Designing a nanobody against a bacterial NRDE family protein

The target is a bacterial NRDE family protein, possibly a single domain of it: MCLVLLAHQAVPGQPLVIAANRDEFHRRPTTAMHWWREPRVLAGRDEEAGGTWFAVAPDGAFAAVTNYREPEQRPSGGRSRGELPLLALTESAEDLGAHLRRHGKAYAGFNLLWGRPGAVHYASNRGVPPQPVNPGLHGLSNHLLDTPWPKVSRGLELLAASLPVADPESLCALLADRRPADHGELPDTGLSPEWERRLSPMFIVSPEYGTRATTILLADAEGGVTVLERRFDAEGRCIGETREALSPAAAKG

The starting nanobody, numbered sequentially like the target, is: QVQLQESGGGLVQAGGSLRLSCAASGNIFQIISAGWYRQAPGKEREFVAGIFRGGKTSYADSVKGRFTISRDNAKNTVYLQMNSLKPEDTAVYYCAVLVRLYGNRGSFDFYWGQGTQVTVSS

Predicted structure:
Amino acid sequence: MCLVLLAHQAVPGQPLVIAANRDEFHRRPTTAMHWWREPRVLAGRDEEAGGTWFAVAPDGAFAAVTNYREPEQRPSGGRSRGELPLLALTESAEDLGAHLRRHGKAYAGFNLLWGRPGAVHYASNRGVPPQPVNPGLHGLSNHLLDTPWPKVSRGLELLAASLPVADPESLCALLADRRPADHGELPDTGLSPEWERRLSPMFIVSPEYGTRATTILLADAEGGVTVLERRFDAEGRCIGETREALSPAAAKG
Amino acid sequence: QVQLQESGGGLVQAGGSLRLSCAASGNIFQIISAGWYRQAPGKEREFVAGIFRGGKTSYADSVKGRFTISRDNAKNTVYLQMNSLKPEDTAVYYCAVLVRLYGNRGSFDFYWGQGTQVTVSS
């Protein structure tokens, strides 16, 4: 929910690569990635709000949501951003678009990425209606898509240097970078400079708040999709991992 | 911006060889990776070969051992040497690159070429 690195139709032989870190308060209850019954998705569950931050449909389509960091804004009209990945995977494009126009103000600031190889889309209730994501490397943290926050710029450099992706584990190692940004490069979102620095690493380790999960999605040229979720304790130690392999989309047979 | 010009396509007998070239032009700071793809009539575009920084290469199973991708960084040119050609290799071949531009080194943008026809007769 705090960093998403995306290679969209930019890596020969690897049409979609996603590497993401979810940072959250350690006490926030979470269920590990599993197949939900309703809707039928592969996702972790945020047990406080009942939604998710990253979901994959049985056919390999994905959706992910990040917060837009604006700590001085009042809470919104009661809708949880964690429902958005579910809607992105279950609603038609037309119905999702209508929902975002009608109910966007009911959410706190968000970014939503969703789709499949060749058809990835982005929207934000901070001034970006649903639109295609161009082929290339993209990064998303807690501003808008491709805003060059230090963790986004560093993540894209590391991703570019690691291509072609050998395995999900190499991307997990990439996302384990704990180096804070230099003070002069910190974003100013209304948090104290100390908090901006604490949130600046790609992988956050702190007593109250830190990286809880890394999610990797790899699509191959044959339409196969691998999804890995690696989970971490408050000290940043791996405490579990879930891996799923999905068949090529049913429409291709 | 960036333009890719493929050349070297044409008509060849089965068992023959062709060498494709892809010249990249524009305000290119760095080519991160380059690839060749192909599209036969009525089919989706498919991956053929890729080359990455450090010289690592990747090939589709259908061309492995017959095709070789290479690059000349001084010329911003990518090559595909195609040997032991088969009628099944008949397609439009597209070059593609992932690049950084001088004007925006924080972005990694992907560009396609216009394509060049390869026809392998039996």

Every structure and binding effect here is computed; none is measured.

Q: The binder's CDR3 residue F108 lies against target L137, L156, E157 and A160, with a backbone hydrogen bond to L137, while F110 rests on target Q9, A10 and P135. Is F108W with F110Q harmful or helpful?

A: Very harmful, the prediction suggests. No reliable binding position emerges. Tryptophan may be too bulky, or glutamine too polar. The starting design remains the reference, meaning the best so far.

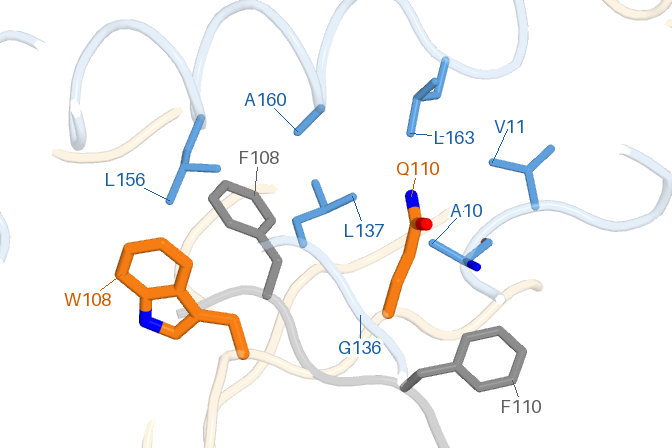
F108W and F110Q near target A10, L137 and L156, with old side chains gray, new ones orange and target residues blue. These views use one predicted model apiece and draw its polar contacts as dashes; the description keeps to bonds found in a majority of the models.

Q: In the binder, F52 of CDR2 covers target V11, P12, L163 and P164, and R100 of CDR3 forms a salt bridge with target E157. How do F52G and R100P affect recognition?

A: Predicted recognition suffers greatly, leaving the placement uncertain. Removing both a hydrophobic ring and a charge pair plausibly costs too much.

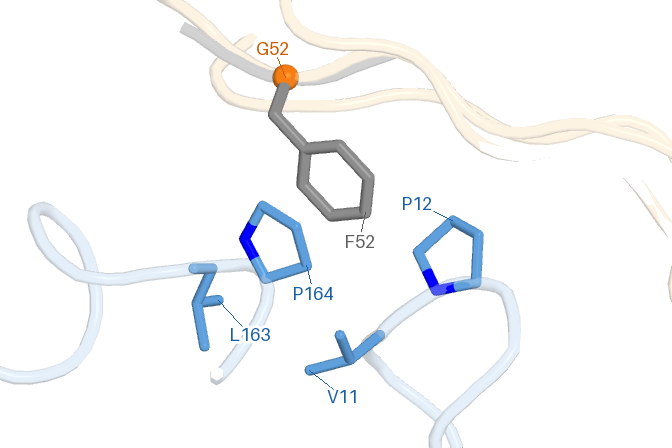
F52G, overlaid on the earlier pose, beside target V11, P12, L163 and P164.

Q: Would R100Y with F108L, replacing that salt-bridging arginine and the binder's ring against target L137, bind less well than the reference?

A: Yes, far less well, by prediction, with no dependable arrangement. Tyrosine lacks the positive charge and leucine covers less surface; either could matter.

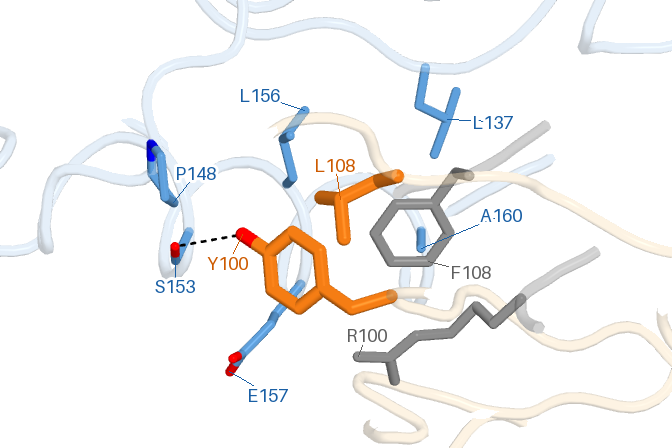
R100Y and F108L near target L137, L156 and E157.

Q: The binder's CDR1 residue S33 sits against target P12, which binder G35 only grazes. What is the effect of S33D with G35P?

A: Strongly unfavourable in the model, which cannot place the binder convincingly. Aspartate may bury a charge, or proline may distort the backbone.

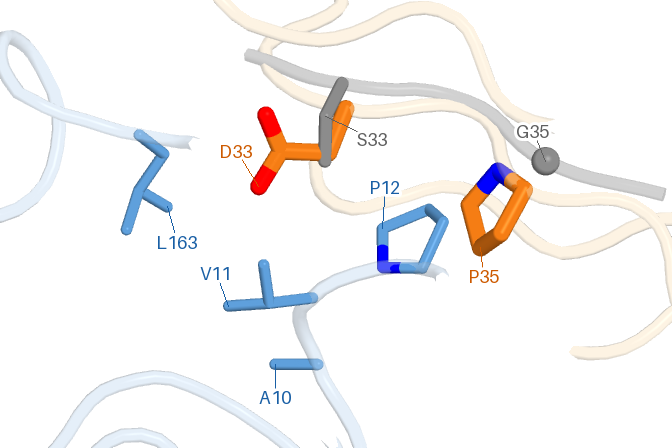
S33D and G35P, overlaid on the earlier pose, near target A10, V11 and P12.

Q: In the binder's CDR2, G54 has no lasting target contact and K56 leans on target P164. Is binding worse or better with G54D and K56T?

A: Better, as computed, and this variant becomes the reference. T56 keeps the P164 contact, D54 brushes that proline, and binder G106 gains a backbone hydrogen bond to target E157. The local contacts change too little to explain the gain.

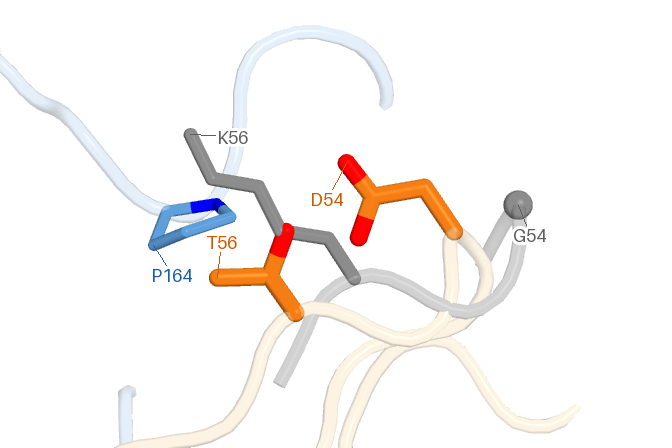
G54D and K56T beside target P164.

Q: The binder's CDR2 residue S58 skims target P12 and G13, while F110 contacts target Q9, A10 and P135. What is the binding outcome of S58N with F110V?

A: Improved predicted binding, so both substitutions carry forward. N58 hydrogen-bonds to the P12 backbone. V110 keeps A10 and P135 and adds a backbone hydrogen bond with P135, while binder F47, in the framework, reaches target A221. Asparagine's longer reach and valine's preference for an extended backbone may both contribute.

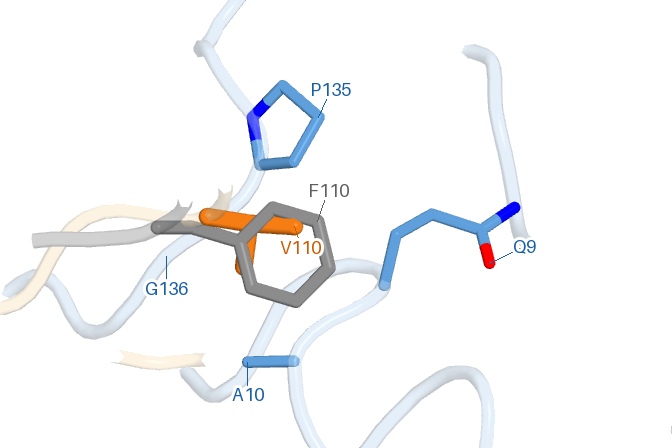
F110V beside target Q9, A10, P135 and G136.

Q: Binder S33 now hydrogen-bonds to the target's A10 backbone besides touching P12, and G106 in CDR3 only grazes target L156. Is S33T with G106P harmful or helpful?

A: Helpful, the calculation suggests, giving a new reference. T33 retains both interactions, P106 settles against target helix residues S153, L156 and E157, and binder L98 gains target G136. Proline may supply nonpolar surface while stiffening the loop, though threonine could share the credit.

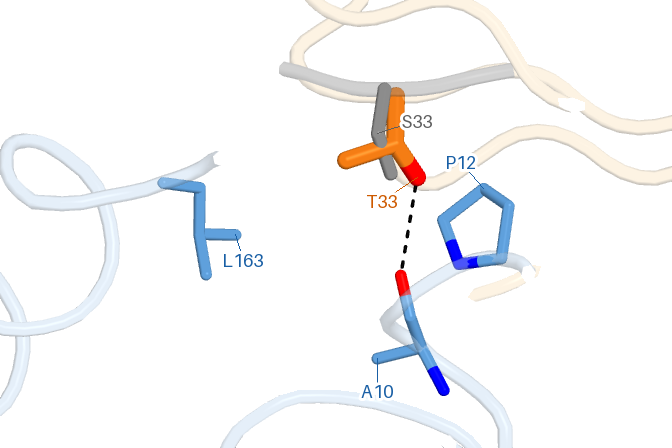
S33T beside target A10, P12 and L163.

Q: The binder's I32, in CDR1, brushes target A160 and L163, and R53, in CDR2, hydrogen-bonds to the A160 backbone. What do I32L and R53H do to recognition?

A: Predicted recognition looks essentially the same, so the reference stands. L32 rests on A160, while H53 loses the hydrogen bond. These effects may cancel, or both may be minor.

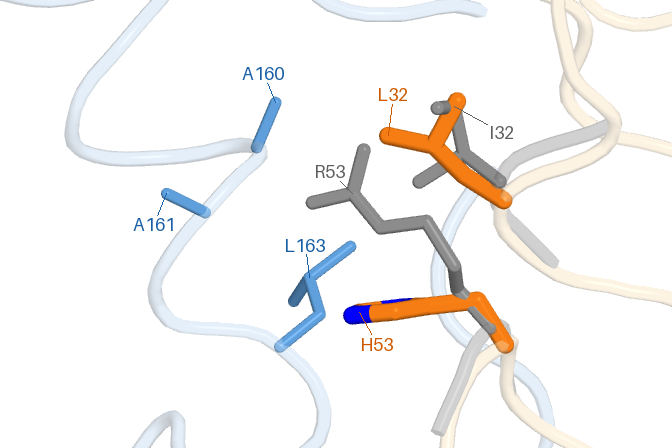
I32L and R53H near target A160, A161 and L163.

Q: Binder D54 now rests on target P164, and V110 contacts target A10 and P135, bonding to the latter's backbone. Would D54S with V110I bind less well than the reference?

A: Yes, less well, as modelled. S54 loses steady contact, and I110 keeps its neighbours but not the hydrogen bond. Either loss could explain the decline.

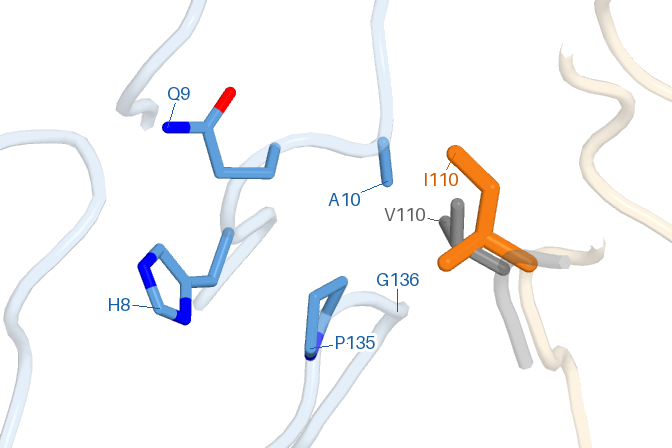
V110I beside target A10, P135 and G136.

Q: Binder T33 meets target A10 and P12, and P106 sits on the target helix around L156. What is the effect of T33Y with P106Y?

A: Strongly unfavourable: predicted binding suffers. Y33 loses the A10 hydrogen bond, Y106 shifts to target P148 and S153, and binder F47 and F52 shed contacts. The large rings probably disturb a close fit.

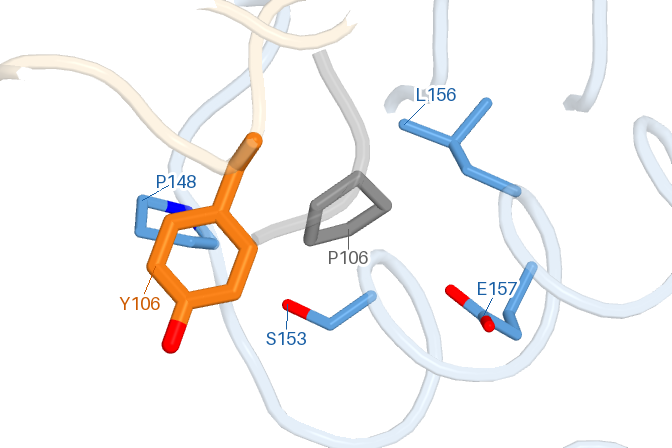
P106Y near target P148, S153, L156 and E157.

Q: Binder I32 lightly touches target A160 and L163, while F108 spans target L137, L156 and A160. Is binding worse or better with I32Q and F108L?

A: Much worse, by prediction. Q32 contacts A160, but L108 keeps only L137, including the backbone bond. Leucine seems too short to reach the helix, although glutamine may also cost something.

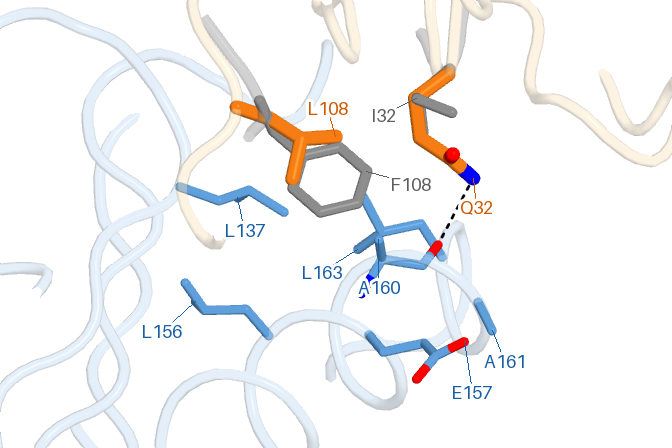
I32Q and F108L near target L137, L156 and A160.

Q: Binder T56 lies against target P164, and F108 bridges target L137 and the helix. What is the binding outcome of T56V with F108T?

A: Impaired binding, as computed. V56 preserves its contact, while T108 touches and hydrogen-bonds to L137 but misses L156 and A160. Lost helix coverage is again a likely cause; new contacts elsewhere, including binder R53 with target A161, may soften the decline.

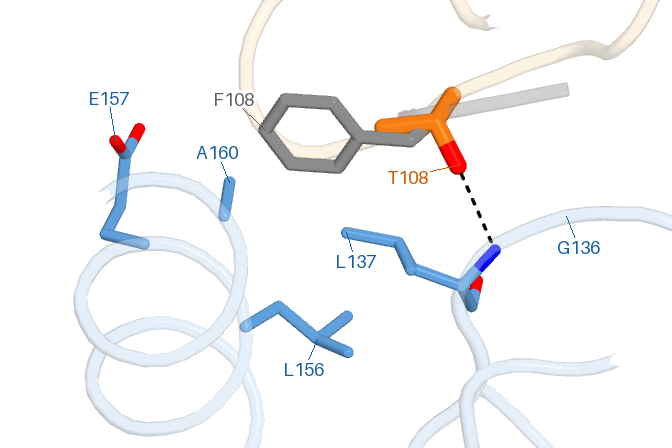
F108T near target L137, L156 and A160.

Q: Binder T33 hydrogen-bonds to target A10, and D54 contacts target P164. Is T33I with D54Y harmful or helpful?

A: Harmful, according to the model. I33 touches target P12 and L163 but has no hydroxyl for the bond. Y54 merely grazes target A161, and binder T56 also loses P164. Either site could be responsible.

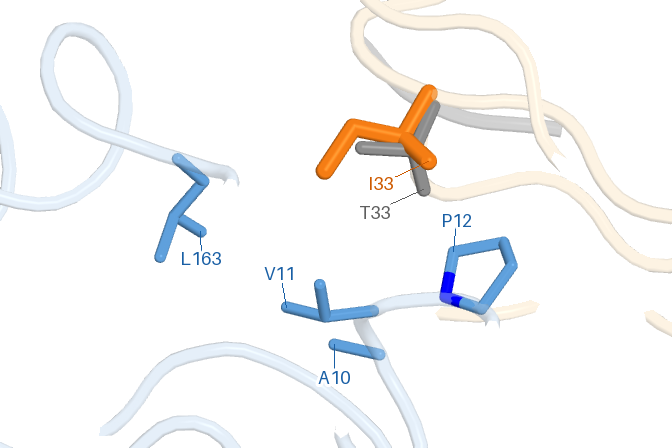
T33I beside target A10, P12 and L163.

Q: Binder F52 covers the target patch around P12 and P164, and V110 pairs with the backbone of target P135. How do F52L and V110P affect recognition?

A: Predicted recognition suffers severely, and no trustworthy complex emerges. Leucine offers less surface, and proline lacks the backbone NH that can donate a hydrogen bond.

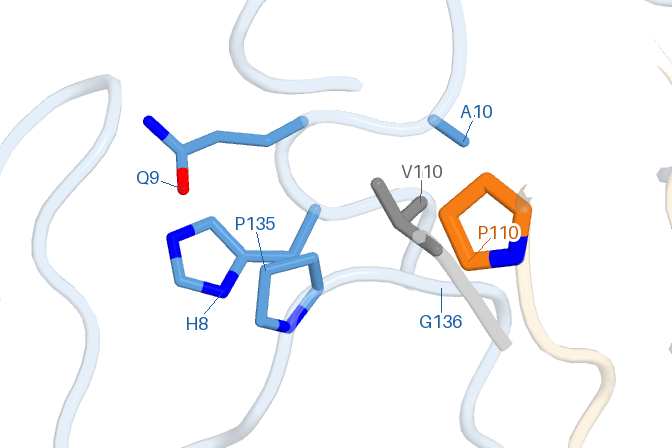
V110P near target A10, P135 and G136.

Q: Would F52V with F108L, replacing the binder's rings over target P12 and L137, bind less well than the reference?

A: Yes, much less well, the model predicts. V52 retains only target P164 and L108 only L137, while binder T56, L98 and P106 each lose a contact. Smaller hydrophobic side chains apparently cannot span these patches.

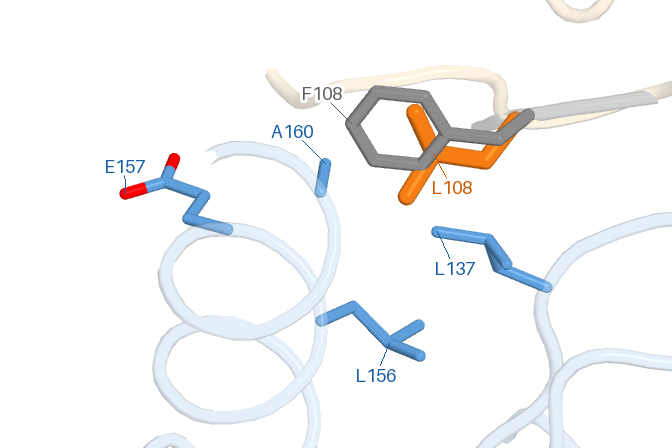
F108L near target L137, L156 and A160.

Q: Binder P106 rests on target S153, L156 and E157, and V110 on target A10 and P135. What is the effect of P106V with V110P?

A: Strongly unfavourable for predicted binding. V106 has no steady contact, and P110 touches target P135 and G136 without the backbone bond. Proline's value seems to depend on its position.

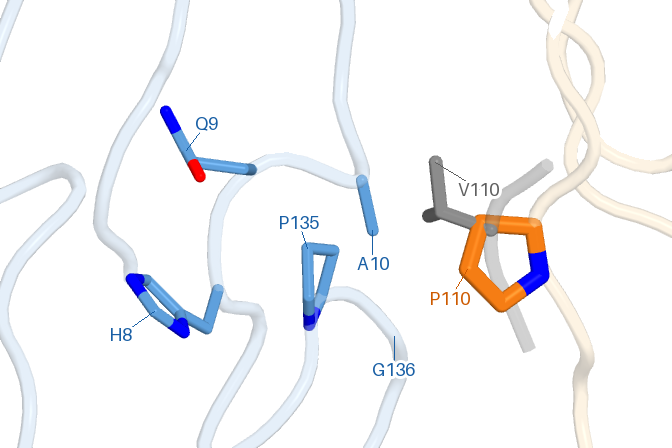
V110P beside target A10, P135 and G136.

The best design carries S33T, G54D, K56T, S58N, G106P and F110V, and is predicted to bind far better than the start, with a confidently modelled interface: QVQLQESGGGLVQAGGSLRLSCAASGNIFQIITAGWYRQAPGKEREFVAGIFRDGTTNYADSVKGRFTISRDNAKNTVYLQMNSLKPEDTAVYYCAVLVRLYGNRPSFDVYWGQGTQVTVSS

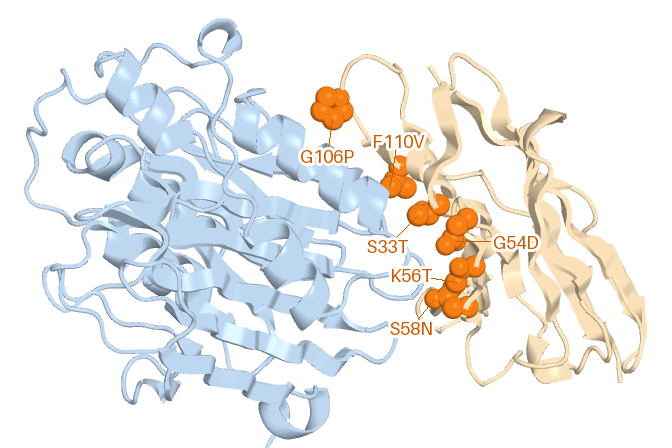
The final complex, with the target pale blue, the binder pale orange and substituted side chains as orange spheres.

Since substitutions came in pairs, individual preferences remain inferences. The predictions favour broad hydrophobic coverage: binder F52 across target V11, P12, L163 and P164, and F108 between target L137 and the helix, supported by binder F47 and L98. They favour compact residues nearby, with P106 on the helix and V110 bonding to the target's P135 backbone. Among polar contacts, they favour binder T33 and N58 bonding to the target backbone at A10 and P12, and positive R100 opposite target E157, with D54 and T56 flanking target P164. They disfavour replacing either central phenylalanine, bulky rings at binder positions 33 and 106, and proline at 110.